The target was the phosphocarrier protein HPr from Gammaproteobacteria.

Target sequence: MTSQLKTNLSNTSLLKTPLLKTSVSCEVVNIKGLHARAAARIVTTANQFDSTVTVTHKENIAPANSLIKLLTLNAPKGSVLVFDSEGDDCMQVSEALKILVTSGFDE

Starting nanobody, numbered sequentially along the chain: QLQLVESGGGLVQAGGSMRLSCAASGTIKAVVMGWHRQAPGKQRELVAKILGGVTLVDDSVKGRFTISRDNTKNTVYLQMNSLKVEDTAVYYCAATPVTITGETYWGQGTQVTVSS

All structures and changes in binding were computed predictions, and none was checked by experiment.

## Round 1: L51→F

The first replacement, L51→F, altered a CDR2 leucine that lay against E95, A96 and I99 on a target helix. Predicted affinity increased greatly, and F51 was carried forward. The phenylalanine covered target Q92, E95 and A96, while binder V54 gained a contact with target A96. The broad ring probably fitted well over the small alanine and between its longer neighbours.

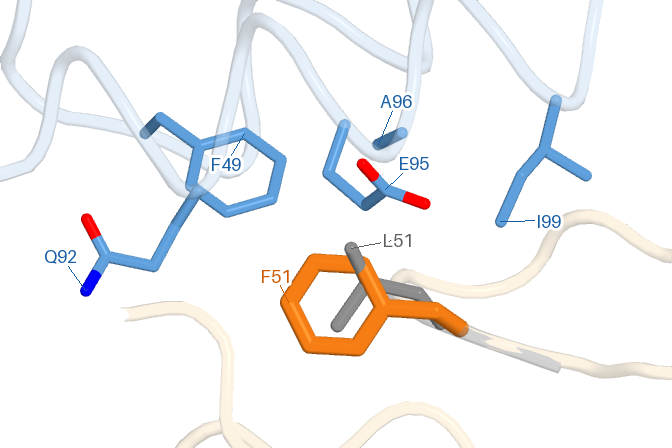
L51→F, with the old side chain in gray, the new one in orange and target F49, Q92, E95, A96 and I99 in blue. Throughout, dashed lines are the polar contacts of just the one model drawn; only those that persist from model to model count as bonds in the text.

## Round 2: F51→M

F51→M exchanged the ring over target Q92, E95 and A96 for a flexible, nonpolar chain. The variant was predicted to bind much more weakly than the best design so far. It could not be placed reliably on the target, but the results for methionine and leucine together suggested that a flat, rigid shape mattered beyond hydrophobicity.

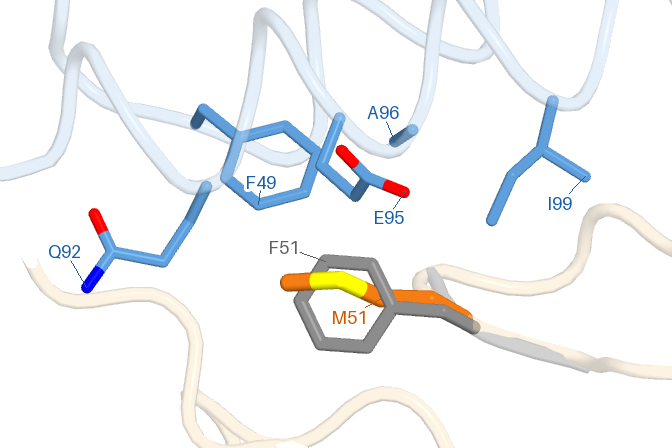
F51→M beside target F49, Q92, E95, A96 and I99.

## Round 3: V32→N

In CDR1, V32→N replaced a valine that now rested against target E95. This was predicted to be severely damaging, and no dependable binding geometry emerged. Asparagine may have lacked the compact, β-branched shape that suited the site.

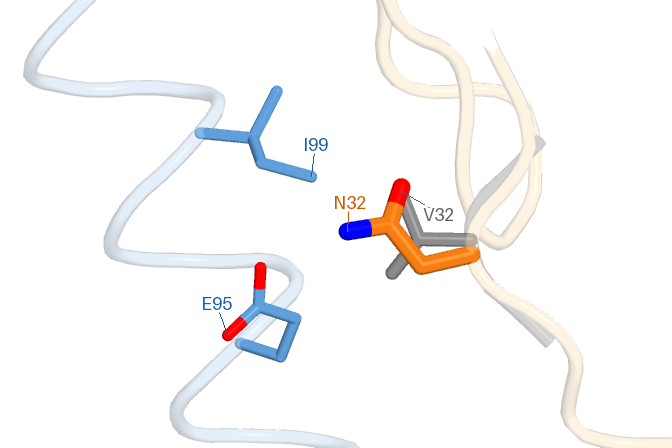
V32→N, overlaid on the earlier pose, with target E95 and I99.

## Round 4: L56→S

L56→S shortened the CDR2 side chain that met target T102 and S103. Predicted affinity decreased sharply. The arrangement of the complex was uncertain, but serine was probably too small and polar to cover that part of the helix as leucine had.

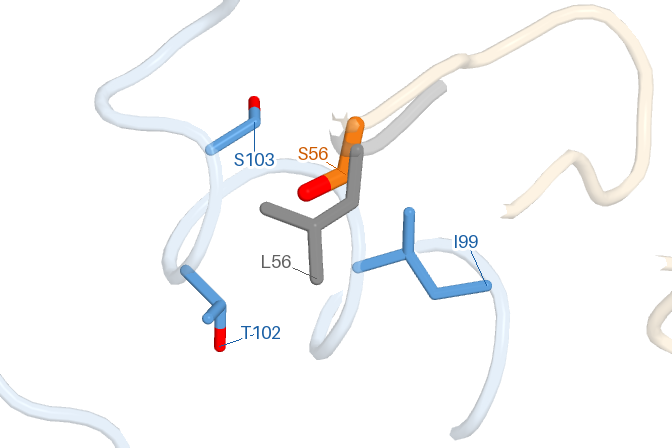
L56→S, overlaid on the earlier pose, with target I99, T102 and S103.

## Round 5: T99→F

Binder T99, in CDR3, only grazed target M91 before the replacement T99→F. The change was predicted to diminish binding. The nanobody adopted a different pose, with its F99 against target T45, I99, L100 and D106. A large hydrophobic group at the edge of the interface may have favored a competing, poorer arrangement.

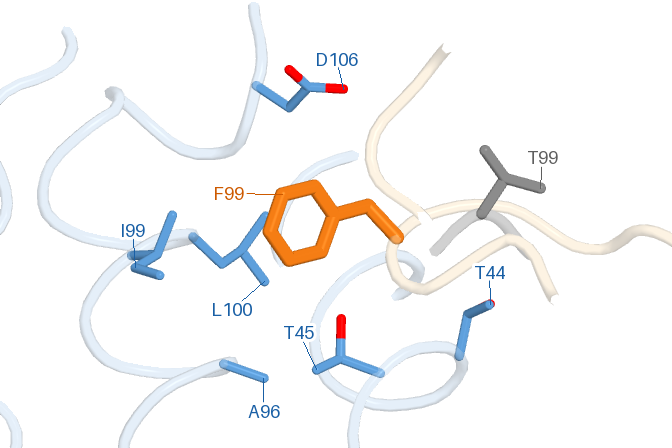
T99→F, with the old binder overlaid on the new pose, near target T44, T45, A96, I99, L100 and D106.

## Round 6: V32→K

V32→K put a long, positively charged residue in place of the valine beside target E95. The nanobody was predicted to bind far more weakly, and its position was unresolved. Although lysine can pair with glutamate, its length probably did not suit the space that valine had filled.

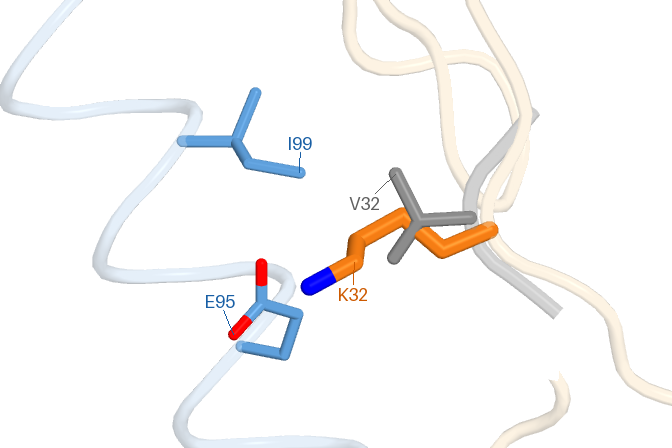
V32→K, overlaid on the earlier pose, with target E95 and I99.

## Round 7: V98→R

V98→R changed a CDR3 valine nestled among target M91, Q92 and E95. A large decrease in affinity was predicted, with no trustworthy model of the complex. Arginine's bulk plausibly disrupted close packing and outweighed any attraction to target E95.

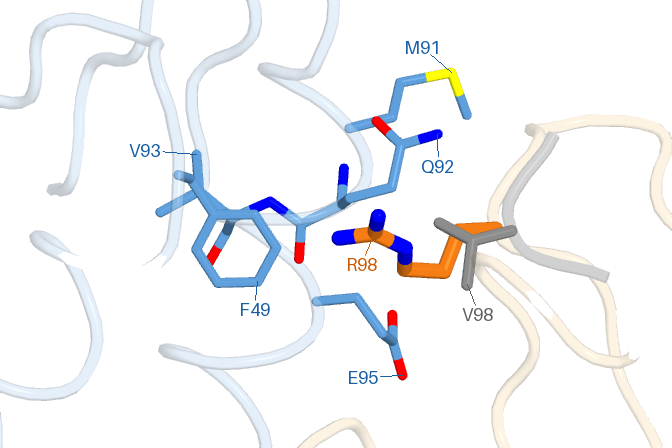
V98→R, overlaid on the earlier pose, with target F49, M91, Q92, V93 and E95.

## Round 8: K29→S, G52→A and L56→K

This round combined K29→S, G52→A and L56→K. Binder K29 had no persistent partner, the G52 backbone hydrogen-bonded to target Q48, and L56 touched target T102 and S103. The set was predicted to be highly damaging, and it gave no reliable pose. Alanine may have strained the CDR2 turn, or lysine may have spoiled the leucine's packing, but the effects could not be separated.

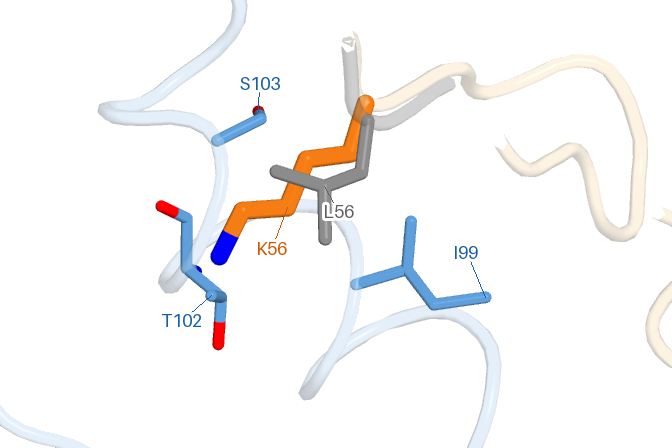
L56→K, overlaid on the earlier pose, with target I99, T102 and S103.

## Round 9: T55→S, T99→A and I100→L

T55→S, T99→A and I100→L were made together. Binder T55 had brushed target I99, S103 and D106, while binder T99 lightly touched target M91 and binder I100 sat firmly against it. Predicted affinity decreased substantially. The new residues kept nearly the same partners, losing only the faint contact with target D106, so the contacts did not explain the result.

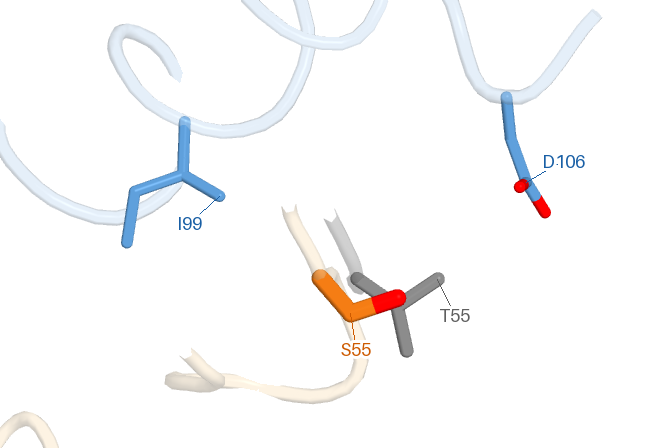
T55→S near target I99 and D106.

## Round 10: F51→L, V54→S and I100→A

F51→L, V54→S and I100→A made three binder side chains smaller. F51 had covered target Q92, E95 and A96; V54 had met target A96, I99 and L100; and I100 had contacted target M91. The combination was predicted to diminish binding greatly, and no clear placement was found. Leucine had already proved poorer at position 51, and the other replacements may have removed further nonpolar packing.

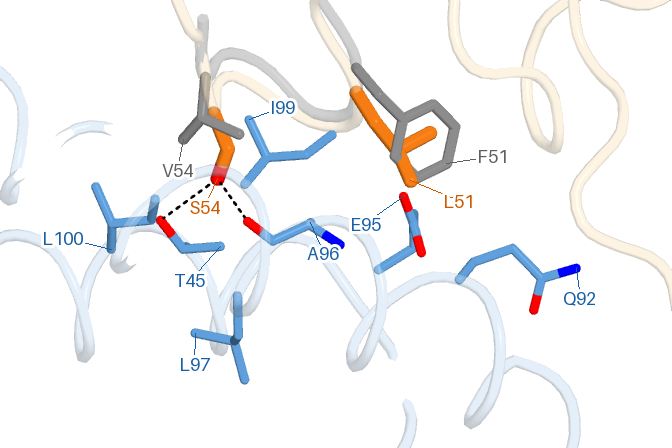
V54→S and F51→L among target T45, Q92, E95, A96, L97, I99 and L100.

## Round 11: A30→N

The best design so far still carried only L51→F when A30→N replaced a CDR1 alanine touching target Q92. The replacement was predicted to be advantageous and was retained. N30 lay against the same glutamine. Its amide may have offered a larger, more compatible polar surface, although no hydrogen bond was identified.

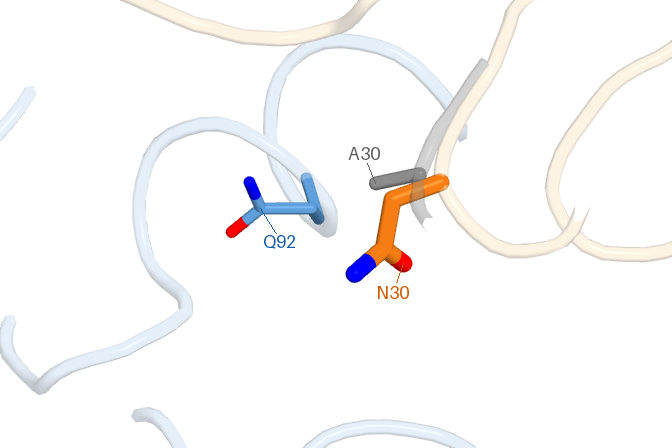
A30→N beside target Q92.

## Round 12: G53→Q

G53→Q added a side chain to a CDR2 glycine in marginal contact with target R41 and Q48. The variant was predicted to bind more weakly. Q53 engaged those residues no more closely, and although binder V32 gained a contact with target I99, the hydrogen bond from binder G52 to target Q48 disappeared. Glycine probably allowed the turn to adopt the shape that bond required.

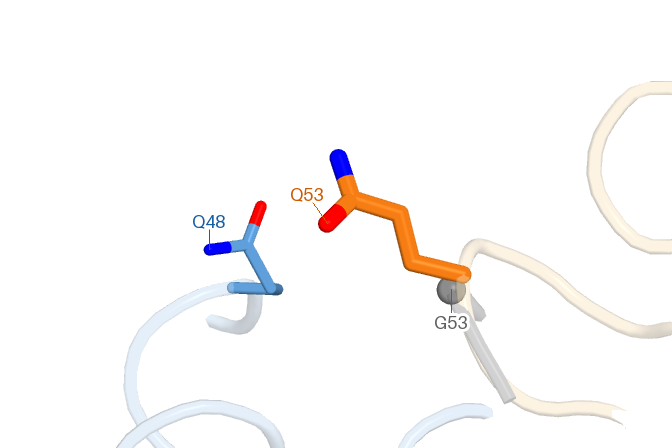
G53→Q beside target Q48.

## Round 13: V32→T, T55→N and T99→N

V32→T, T55→N and T99→N were introduced jointly. Binder V32 had leaned on target E95, whereas T55 had only skimmed target I99, S103 and D106, and binder T99 had grazed target M91. The set was predicted to boost binding, and all three replacements were kept. T32 hydrogen-bonded to target E95, while both asparagines remained peripheral and N55 no longer reached target D106. Threonine preserves valine's branched shape while adding a hydroxyl, which could explain its contrast with asparagine and lysine at position 32, but no variant isolated its contribution.

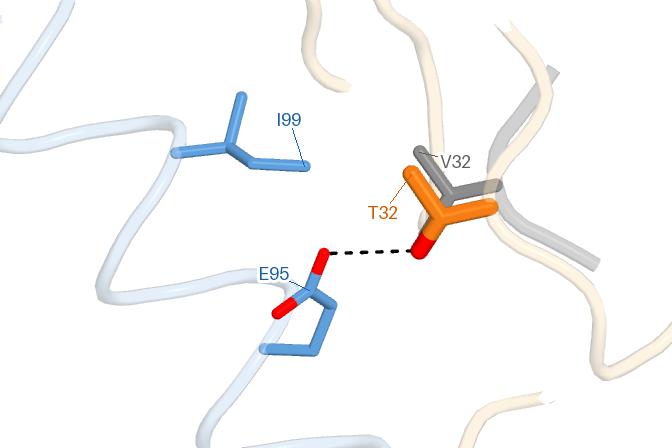
V32→T beside target E95 and I99.

## Round 14: N55→G

N55→G removed a CDR2 side chain at a position with only glancing contacts to target I99 and S103. Predicted affinity decreased steeply, and the pose became uncertain. Such light contacts hardly accounted for the loss; another glycine may instead have made the loop too flexible.

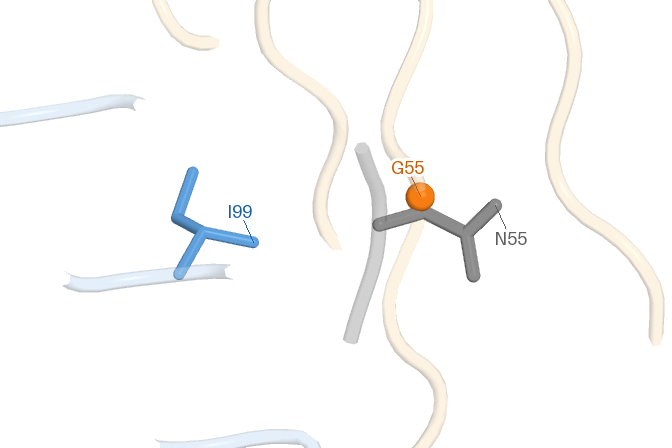
N55→G, overlaid on the earlier pose, with target I99.

## Round 15: V54→M

V54→M lengthened the binder residue seated against target A96, I99 and L100. It was predicted to be strongly damaging. Methionine reached the same hydrophobic patch, but binder G52 lost its backbone hydrogen bond to target Q48, suggesting that the longer chain displaced the neighbouring turn.

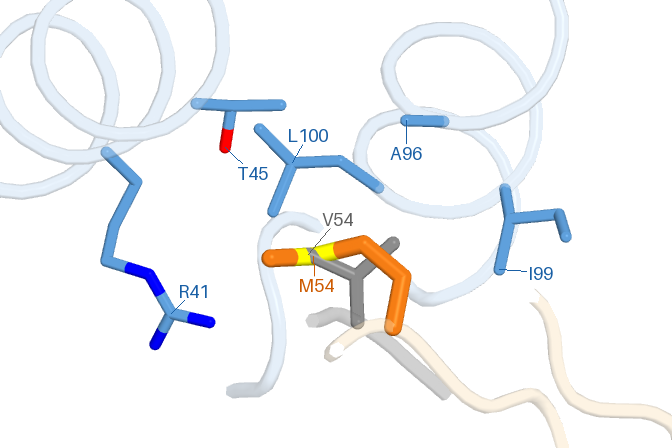
V54→M among target R41, T45, A96, I99 and L100.

## Round 16: F51→L, V54→T and I100→N

F51→L, V54→T and I100→N altered the ring over target Q92, E95 and A96, the valine against target A96, I99 and L100, and the isoleucine beside target M91. The variant was predicted to bind far more weakly than the best design so far, and it could not be positioned with confidence. Loss of the ring and added polarity at two nonpolar contacts may all have contributed.

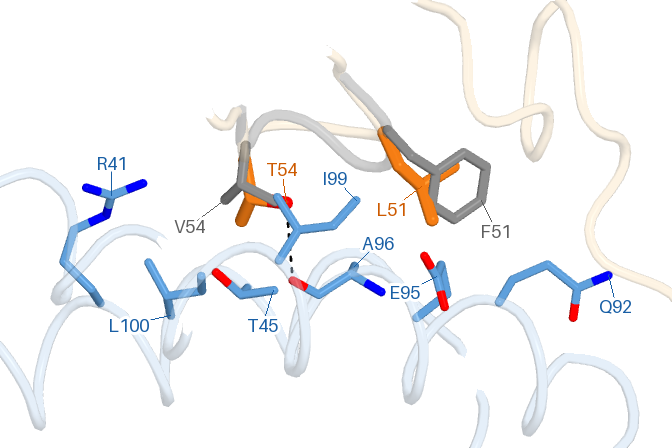
V54→T and F51→L among target R41, T45, Q92, E95, A96, I99 and L100.

## The resulting design

The best design overall came from round 13 and carried A30→N, V32→T, L51→F, T55→N and T99→N. It was predicted to bind far more tightly than the starting nanobody, and its interface was modelled with confidence.

Final sequence: QLQLVESGGGLVQAGGSMRLSCAASGTIKNVTMGWHRQAPGKQRELVAKIFGGVNLVDDSVKGRFTISRDNTKNTVYLQMNSLKVEDTAVYYCAATPVNITGETYWGQGTQVTVSS

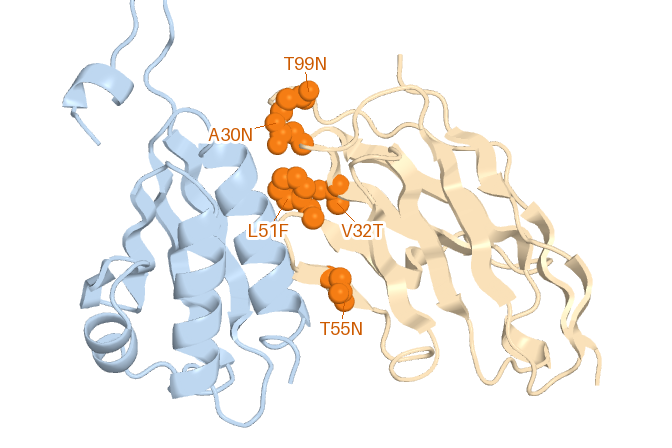
The final complex, with the target in pale blue, the binder in pale orange and side chains that differ from the start as orange spheres.

The predictions favored close packing along the target's helical surface from M91 to S103. In CDR2, this meant aromatic F51 over target Q92, E95 and A96, compact V54 against target A96, I99 and L100, and nonpolar L56 beside target T102 and S103. Glycines at binder positions 52 and 53 appeared to support the backbone hydrogen bond to target Q48. In CDR3, branched, nonpolar V98 and I100 covered the region around target M91, while small polar residues suited CDR1, with N30 against target Q92 and T32 bonded to target E95.

The predictions disfavored long, positively charged side chains at binder positions 32 and 98, asparagine at 32, methionine at 51 or 54, glycine at 55, serine at 56 and a bulky aromatic ring at 99.